The target is a heavy metal-associated domain protein from Leptospira, or possibly one domain of it.

Target sequence: MYKIKLSGMTCDHCVKTVTRTIQSFDPTSKPSVDLSSQTAHFETAKDITTLSSKLEEEGYPVLSINKE

Starting antibody Fv: VH: QVQLVQSGAEVKKPGASVKVSCKASGYTFTDYFIHWVRQAPGQGLEWMGTINPDSGKTNYAQKFQGRVSMTRDTSTSTVYMELSSLRYEDTAVYYCARLAYIYDESRNTYYVDIFGYWGQGTLVTVSS VL: QSVLTQPASVSGSPGQSITISCTGTSSDVGGFNYVSWYQQHPGKAPKLMIYEVSKRPSGVSSRFSGSKSGNTASLTISGLQAEDEADYYCFSLAYNNARVFGGGTKLTVL

The two are predicted to dock like this:
Amino acid sequence: MYKIKLSGMTCDHCVKTVTRTIQSFDPTSKPSVDLSSQTAHFETAKDITTLSSKLEEEGYPVLSINKE
Amino acid sequence: QVQLVQSGAEVKKPGASVKVSCKASGYTFTDYFIHWVRQAPGQGLEWMGTINPDSGKTNYAQKFQGRVSMTRDTSTSTVYMELSSLRYEDTAVYYCARLAYIYDESRNTYYVDIFGYWGQGTLVTVSS
Amino acid sequence: QSVLTQPASVSGSPGQSITISCTGTSSDVGGFNYVSWYQQHPGKAPKLMIYEVSKRPSGVSSRFSGSKSGNTASLTISGLQAEDEADYYCFSLAYNNARVFGGGTKLTVL
């Protein structure tokens, strides 16, 4: 289980975009994205560090990655 | 080992263009943005922009909009930064850089150093 | 905003504490919880000293601390030592996925 901290989420549309980006990265993930904490929680067997460029391209740079 | 190897020093006249290369190795080239940062003699660091090598999409600092072009060649794992209409104040060392994820075992967290890997720098001198 | 405002220079004696300010806007320092501080010795690449406003990387002395209030971030160095003499840059994420450095501060240890 990973918790990633992002920047730039300001509205519910941002949450949907981040959710879709994580699902495109790993279709088997079930991301939980929280606007107030600027975080996403999900599991993946893929290399989590390669997600950051995909999120940054959408305007949501990754600040940290915590493995829970 | 992540390496970013840049092209050699250049001397240019005002009004010319310069194109600096940055060859990446030791990782999957398309997985990480490449940033360009410059430092004029005796001056501070200045972020110029970034490129996503996977898509080729760029984001330029407003100061350089219209004068800078960043491109890449995925077959050679190389990014390029071209600066046009050169002025004397463009004399600087130009660096490419990539982020690094650094694991903090005590917090069980990867933190981000946005400029964790640097190229060796390319001196561009603008003189008549 | 293309440059965060830092004092051009600060100085202190060994053992003293000094603080370097970094002032931006609500579109960068004020609006993001990502302010970093880099130390640069002559001829060397910048070294990350503080990330996420106040966090220290492993291997960075506890003498270094960071904080933010409104649009201004601060780096504090306590117990000043000769090796702390360097240039210091703040850095922030900014609106429209931009990045911005401070103008830099030269720290002199007297």

The site spans a helical stretch of the target, including Thr49, Ser52, Ser53 and the acidic pair Glu56 and Glu57, a loop carrying Pro61 and Val62, and strands bearing Lys5 and Leu63 to Lys67. Numbering is sequential along each chain.

All structures and outcomes here come from computed models of the complex, not from measurements. Each round modifies the reference, meaning the best design so far, and is compared with it.

## Round 1

Q: Heavy-chain Lys57 rests against target Glu57, and light-chain Asn97 hydrogen-bonds to the backbone of target Glu56. What follows from changing lysine 57 to glutamine and asparagine 97 to aspartate?

A: The variant ranks far lower and has no reliable pose. Aspartate probably cannot donate the hydrogen bond and may repel Glu56, but either substitution could be responsible.

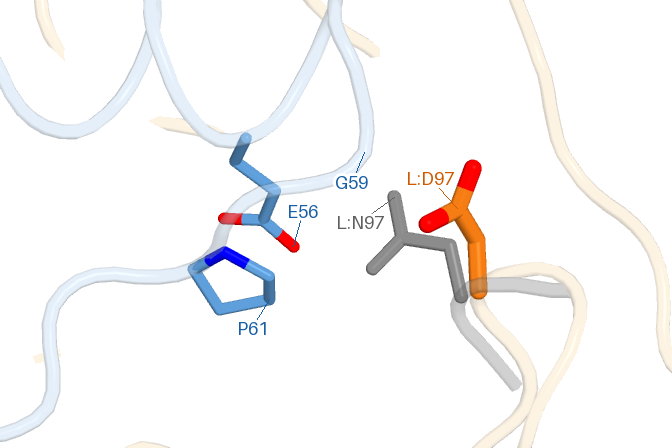
Light-chain asparagine 97 (gray) to aspartate (orange), overlaid on the reference pose, with target Glu56, Gly59 and Pro61 (blue). Dashes in these pictures mark polar contacts in a single prediction; some don't hold up in repeat predictions, and the text doesn't count them.

## Round 2

Q: Heavy-chain Ser55 hydrogen-bonds to target Glu57, while heavy-chain Val112 lies against target Leu63. How do serine 55 to tryptophan and valine 112 to aspartate fare together?

A: They are predicted to destabilize the complex greatly, leaving the new contacts uncertain. Bulk at a small polar contact and charge beside a hydrophobic leucine are both plausible causes.

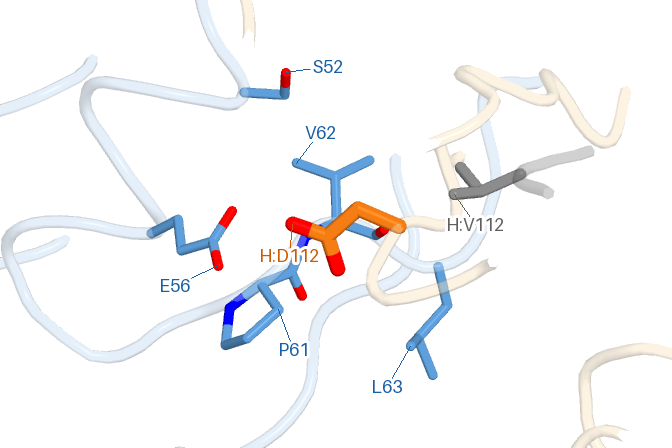
Heavy-chain valine 112 to aspartate, overlaid on the reference pose, with target Glu56, Val62 and Leu63.

## Round 3

Q: Heavy-chain Ser55 bonds to target Glu57, and light-chain Arg99 forms a salt bridge with target Glu56. What about serine 55 to methionine with arginine 99 to proline?

A: The predicted effect is negative. No dependable pose emerges, but neither new side chain can donate a hydrogen bond, which may leave the glutamates short of partners.

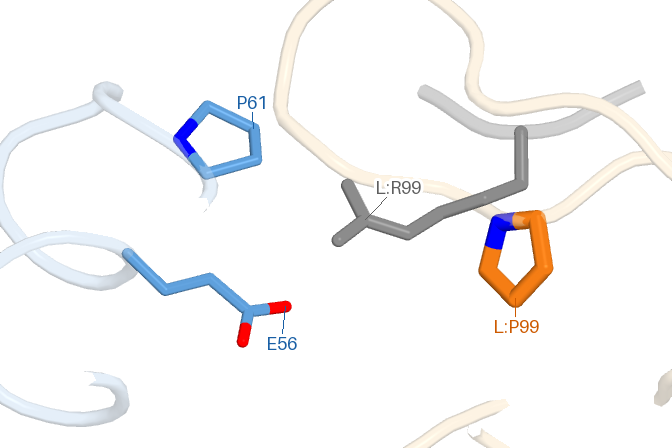
Light-chain arginine 99 to proline, with target Glu56 and Pro61.

## Round 4

Q: Heavy-chain Asn108 hydrogen-bonds to the backbone of target Lys67, and light-chain Arg99 pairs with target Glu56. What do asparagine 108 to alanine and arginine 99 to threonine do?

A: This variant is expected to be a much weaker binder. Its placement is uncertain, though losing both an amide and a positive charge could explain the result.

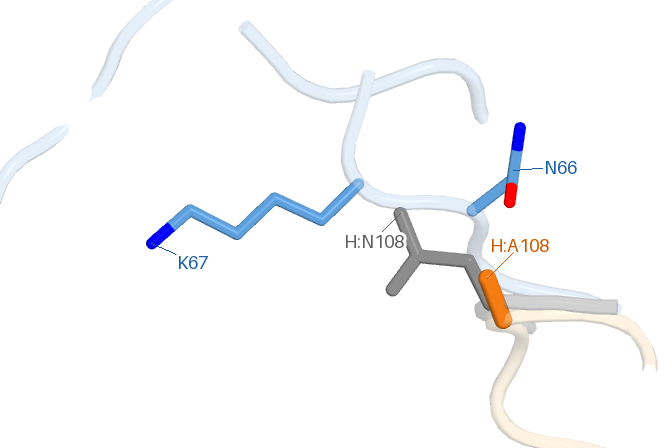
Heavy-chain asparagine 108 to alanine, with target Asn66 and Lys67.

## Round 5

Q: Heavy-chain Arg107 only grazes target Asn66, and heavy-chain Ile114 has no consistent target contact. What comes of arginine 107 to serine and isoleucine 114 to arginine?

A: The modelled interface improves greatly, and this becomes the reference. Ser107 makes a backbone hydrogen bond to Asn66. Arg114 forms a salt bridge with target Glu56 and hydrogen-bonds to the backbone of target Val62. Heavy-chain Tyr101 also gains contact with Val62, and light-chain Glu52 bonds to target Ser64. Arginine's reach and charge seem well suited here, although the two substitutions are tested together.

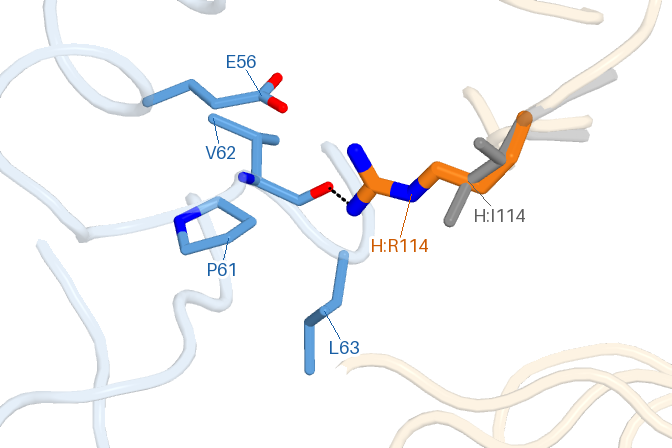
Heavy-chain isoleucine 114 to arginine, with target Glu56, Pro61, Val62 and Leu63.

## Round 6

Q: Heavy-chain Asp31 touches target Thr50 and makes a backbone hydrogen bond to target Ser53; heavy-chain Arg114 engages target Glu56 and Val62. How do aspartate 31 to glutamine and arginine 114 to leucine compare?

A: The design ranks far lower. Gln31 keeps only the Thr50 contact, Leu114 makes no lasting contact, and some packing elsewhere disappears. Losing arginine's polar bonds is a likely contributor.

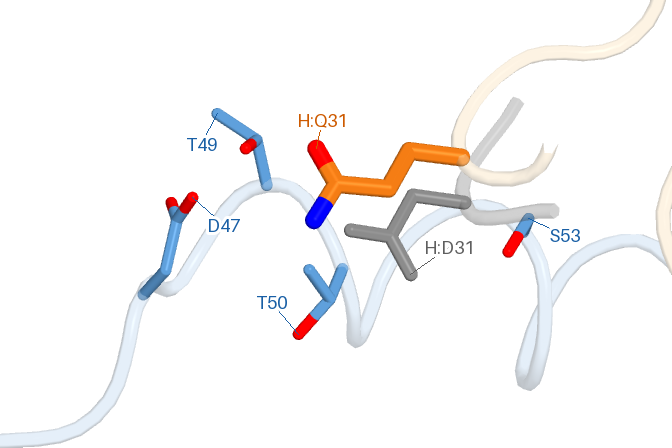
Heavy-chain aspartate 31 to glutamine, with target Asp47, Thr49, Thr50 and Ser53.

## Round 7

Q: Heavy-chain Ser107 has a backbone hydrogen bond to target Asn66. What is the effect of serine 107 to leucine?

A: It is predicted to destabilize the complex. Leu107 merely brushes Asn66, and the contacts that heavy-chain Tyr101 and light-chain Glu52 gained in round 5 vanish. Since arginine also lacked this bond, a small residue may let the loop settle against the target.

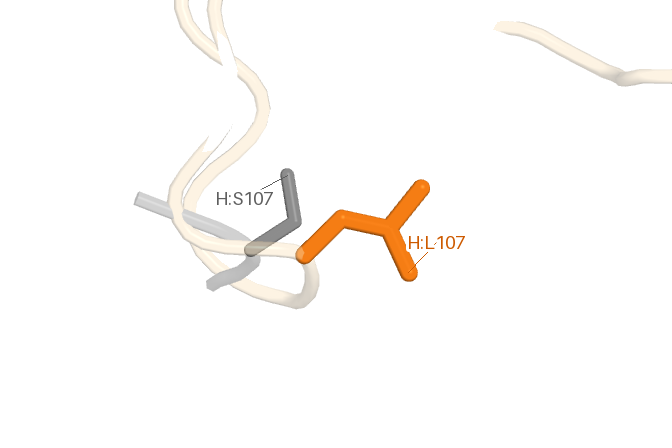
Heavy-chain serine 107 to leucine, with no target residue near enough to be drawn.

## Round 8

Q: Heavy-chain Ser55 hydrogen-bonds to target Glu57. What does serine 55 to histidine do by itself?

A: The modelled interface deteriorates. His55 scarcely contacts Glu57, suggesting that its ring cannot reproduce the geometry of the short hydroxyl.

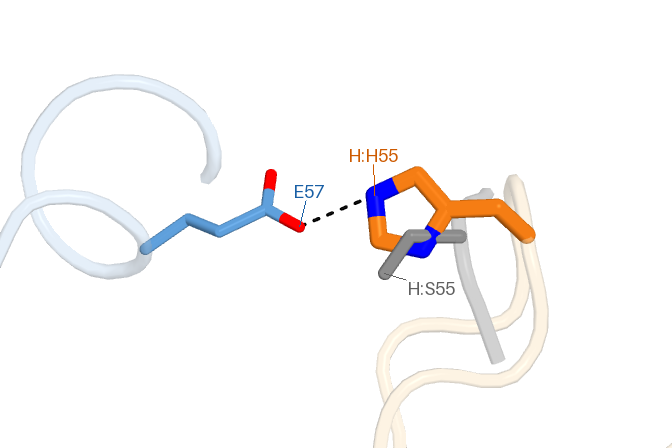
Heavy-chain serine 55 to histidine, with target Glu57.

## Round 9

Q: Heavy-chain Tyr32 and Asn52 hydrogen-bond to target Thr49 and Glu57, respectively. What happens with tyrosine 32 to phenylalanine and asparagine 52 to aspartate?

A: The predicted effect is strongly negative. Both residues still touch their partners, but neither hydrogen bond survives. Asp52 also puts a negative charge beside Glu57, so repulsion probably contributes.

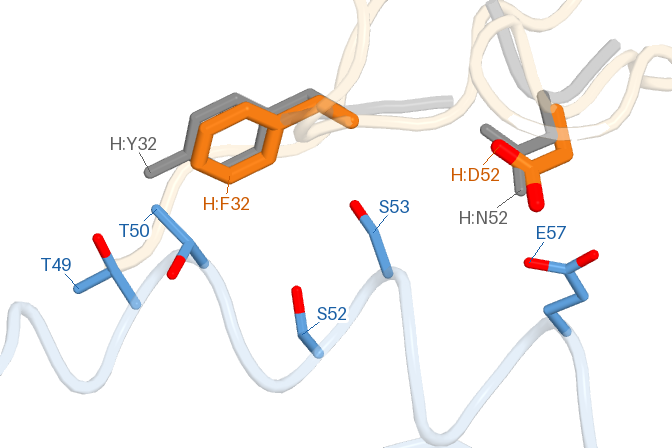
Heavy-chain tyrosine 32 to phenylalanine and asparagine 52 to aspartate, with target Thr49, Ser53 and Glu57.

## Round 10

Q: Heavy-chain Leu99 lightly touches target Ser52 and Glu56. Heavy-chain Tyr101 packs against target Thr49, Ser52, Val62 and Ile65 and hydrogen-bonds to Ser52. What about leucine 99 to aspartate with tyrosine 101 to glycine?

A: A much weaker binder is expected, and the antibody cannot be placed reliably. Removing a broad aromatic surface and adding an acid near Glu56 could each be costly.

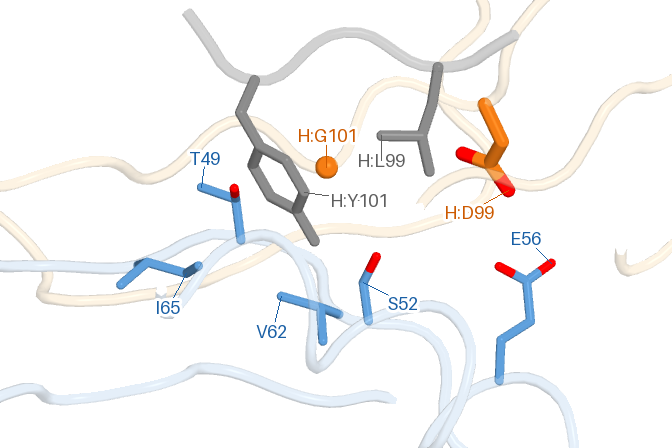
Heavy-chain tyrosine 101 to glycine and leucine 99 to aspartate, overlaid on the reference pose, with target Thr49, Ser52, Glu56, Val62 and Ile65.

## Round 11

Q: Heavy-chain Tyr32 bonds to target Thr49, and heavy-chain Ser55 to target Glu57. Where do tyrosine 32 to asparagine and serine 55 to asparagine leave the design?

A: It ranks lower. Asn55 preserves the Glu57 bond, but Asn32 only skims target Ser53, and heavy-chain Asn108 loses contacts with target Lys67. The shorter side chain at 32 may be unable to reach Thr49.

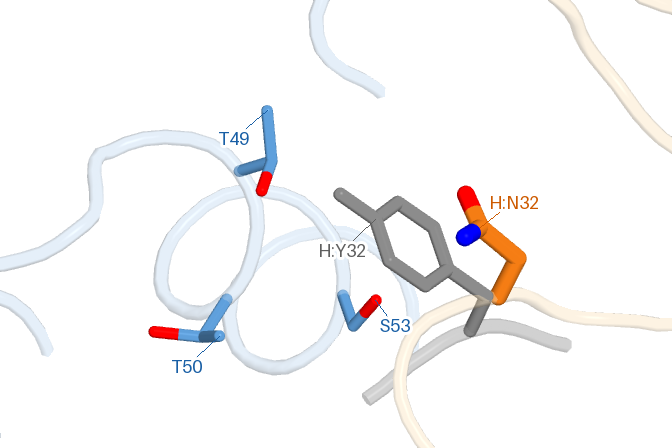
Heavy-chain tyrosine 32 to asparagine, with target Thr49, Thr50 and Ser53.

## Round 12

Q: Heavy-chain Phe33 lies across target Ser53, Glu56 and Glu57, while heavy-chain Thr109 touches and hydrogen-bonds to target Asn66. What results from phenylalanine 33 to arginine and threonine 109 to tryptophan?

A: The modelled interface deteriorates sharply. This is despite salt bridges from Arg33 to both glutamates and from heavy-chain Lys57 to Glu57. Trp109 rests on target Ser64 and Asn66 without the hydrogen bond, and heavy-chain Ser55 loses its bond to Glu57. Added charge pairs apparently cannot make up for the altered fit.

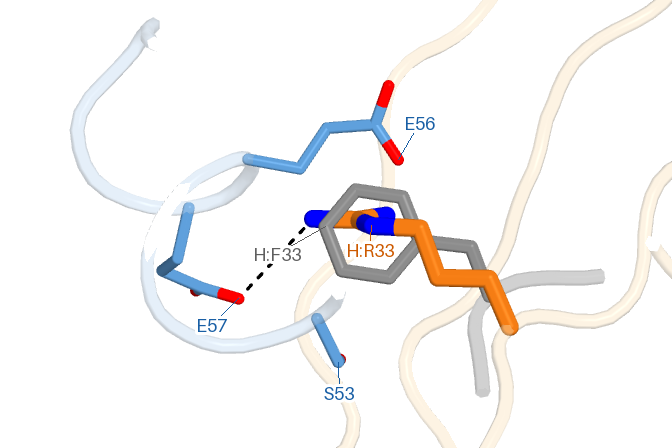
Heavy-chain phenylalanine 33 to arginine, with target Ser53, Glu56 and Glu57.

## Round 13

Q: Heavy-chain Thr109 both packs against and bonds to target Asn66. How does threonine 109 to asparagine fare?

A: The predicted effect is negative. The hydrogen bond remains but the packing goes, and light-chain Glu52 loses target Lys5, Leu63 and Ser64. Threonine's branched shape may help seat the loop, though the local contacts do not explain those light-chain losses.

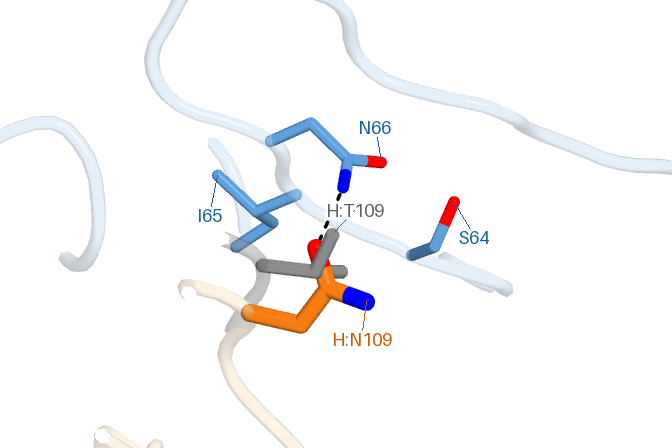
Heavy-chain threonine 109 to asparagine, with target Ser64, Ile65 and Asn66.

## Round 14

Q: Heavy-chain Phe33 covers target Ser53, Glu56 and Glu57. What does phenylalanine 33 to lysine do alone?

A: The variant is expected to be a weaker binder. Lys33 hardly touches the glutamates, which lose hydrogen bonds from heavy-chain Ser55 and light-chain Asn97. As with arginine, a flexible cation seems a poor replacement for the flat ring.

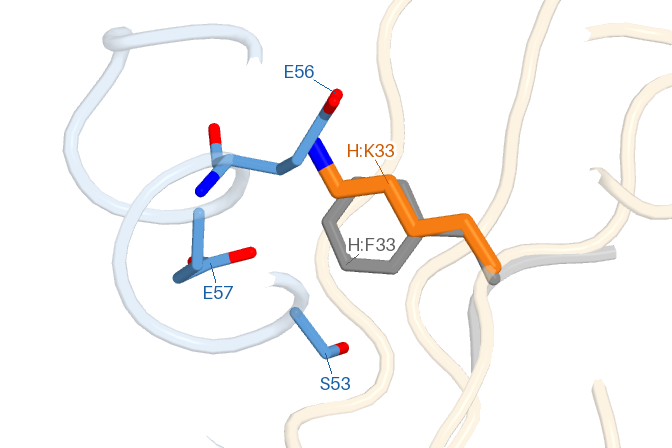
Heavy-chain phenylalanine 33 to lysine, with target Ser53, Glu56 and Glu57.

## Round 15

Q: Heavy-chain Asp31 contacts target Thr50 and makes a backbone hydrogen bond to target Ser53. What follows from aspartate 31 to serine?

A: The substitution is predicted to stabilize the complex and joins the reference. Ser31 keeps the Ser53 bond but gives up Thr50. Heavy-chain Tyr32 trades its hydrogen bond to target Thr49 for packing, and heavy-chain Tyr101 loses some packing. These contacts do not explain the gain; removing a negative charge near target Asp47 is one possibility.

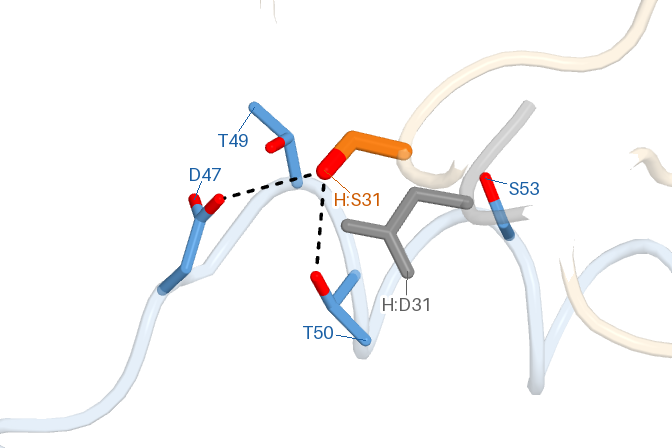
Heavy-chain aspartate 31 to serine, with target Asp47, Thr49, Thr50 and Ser53.

## The resulting design

The best design carries heavy-chain aspartate 31 to serine, arginine 107 to serine and isoleucine 114 to arginine. It ranks far higher than the start, and its interface is predicted with moderate confidence.

Final sequence: VH: QVQLVQSGAEVKKPGASVKVSCKASGYTFTSYFIHWVRQAPGQGLEWMGTINPDSGKTNYAQKFQGRVSMTRDTSTSTVYMELSSLRYEDTAVYYCARLAYIYDESSNTYYVDRFGYWGQGTLVTVSS VL: QSVLTQPASVSGSPGQSITISCTGTSSDVGGFNYVSWYQQHPGKAPKLMIYEVSKRPSGVSSRFSGSKSGNTASLTISGLQAEDEADYYCFSLAYNNARVFGGGTKLTVL

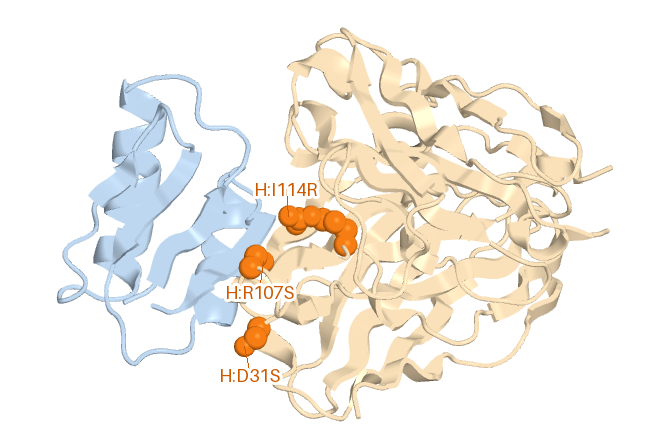
The whole final complex, with the target pale blue, the antibody pale orange and the substituted side chains as orange spheres.

## What this target wants

The predictions favor surrounding the target's acidic pair with well-placed partners. Glu56 takes salt bridges from heavy-chain Arg114 and light-chain Arg99, while Glu57 takes hydrogen bonds from the small, neutral heavy-chain Asn52 and Ser55.

They also favor aromatic rings at heavy-chain 32, 33 and 101 against the helix, and heavy-chain Val112 and light-chain Tyr34 against target Leu63. Along that strand, heavy-chain Tyr110 pairs backbones with target Ile65, and heavy-chain Thr109 bonds to target Asn66. Serine is the preferred residue among those tried at heavy-chain 31 and 107.

The models argue against new acids near Glu56, Glu57 or Leu63, bulk at heavy-chain 55, and trading heavy-chain Phe33 for a positive charge. The warning about acids is less certain, because it rests on paired substitutions.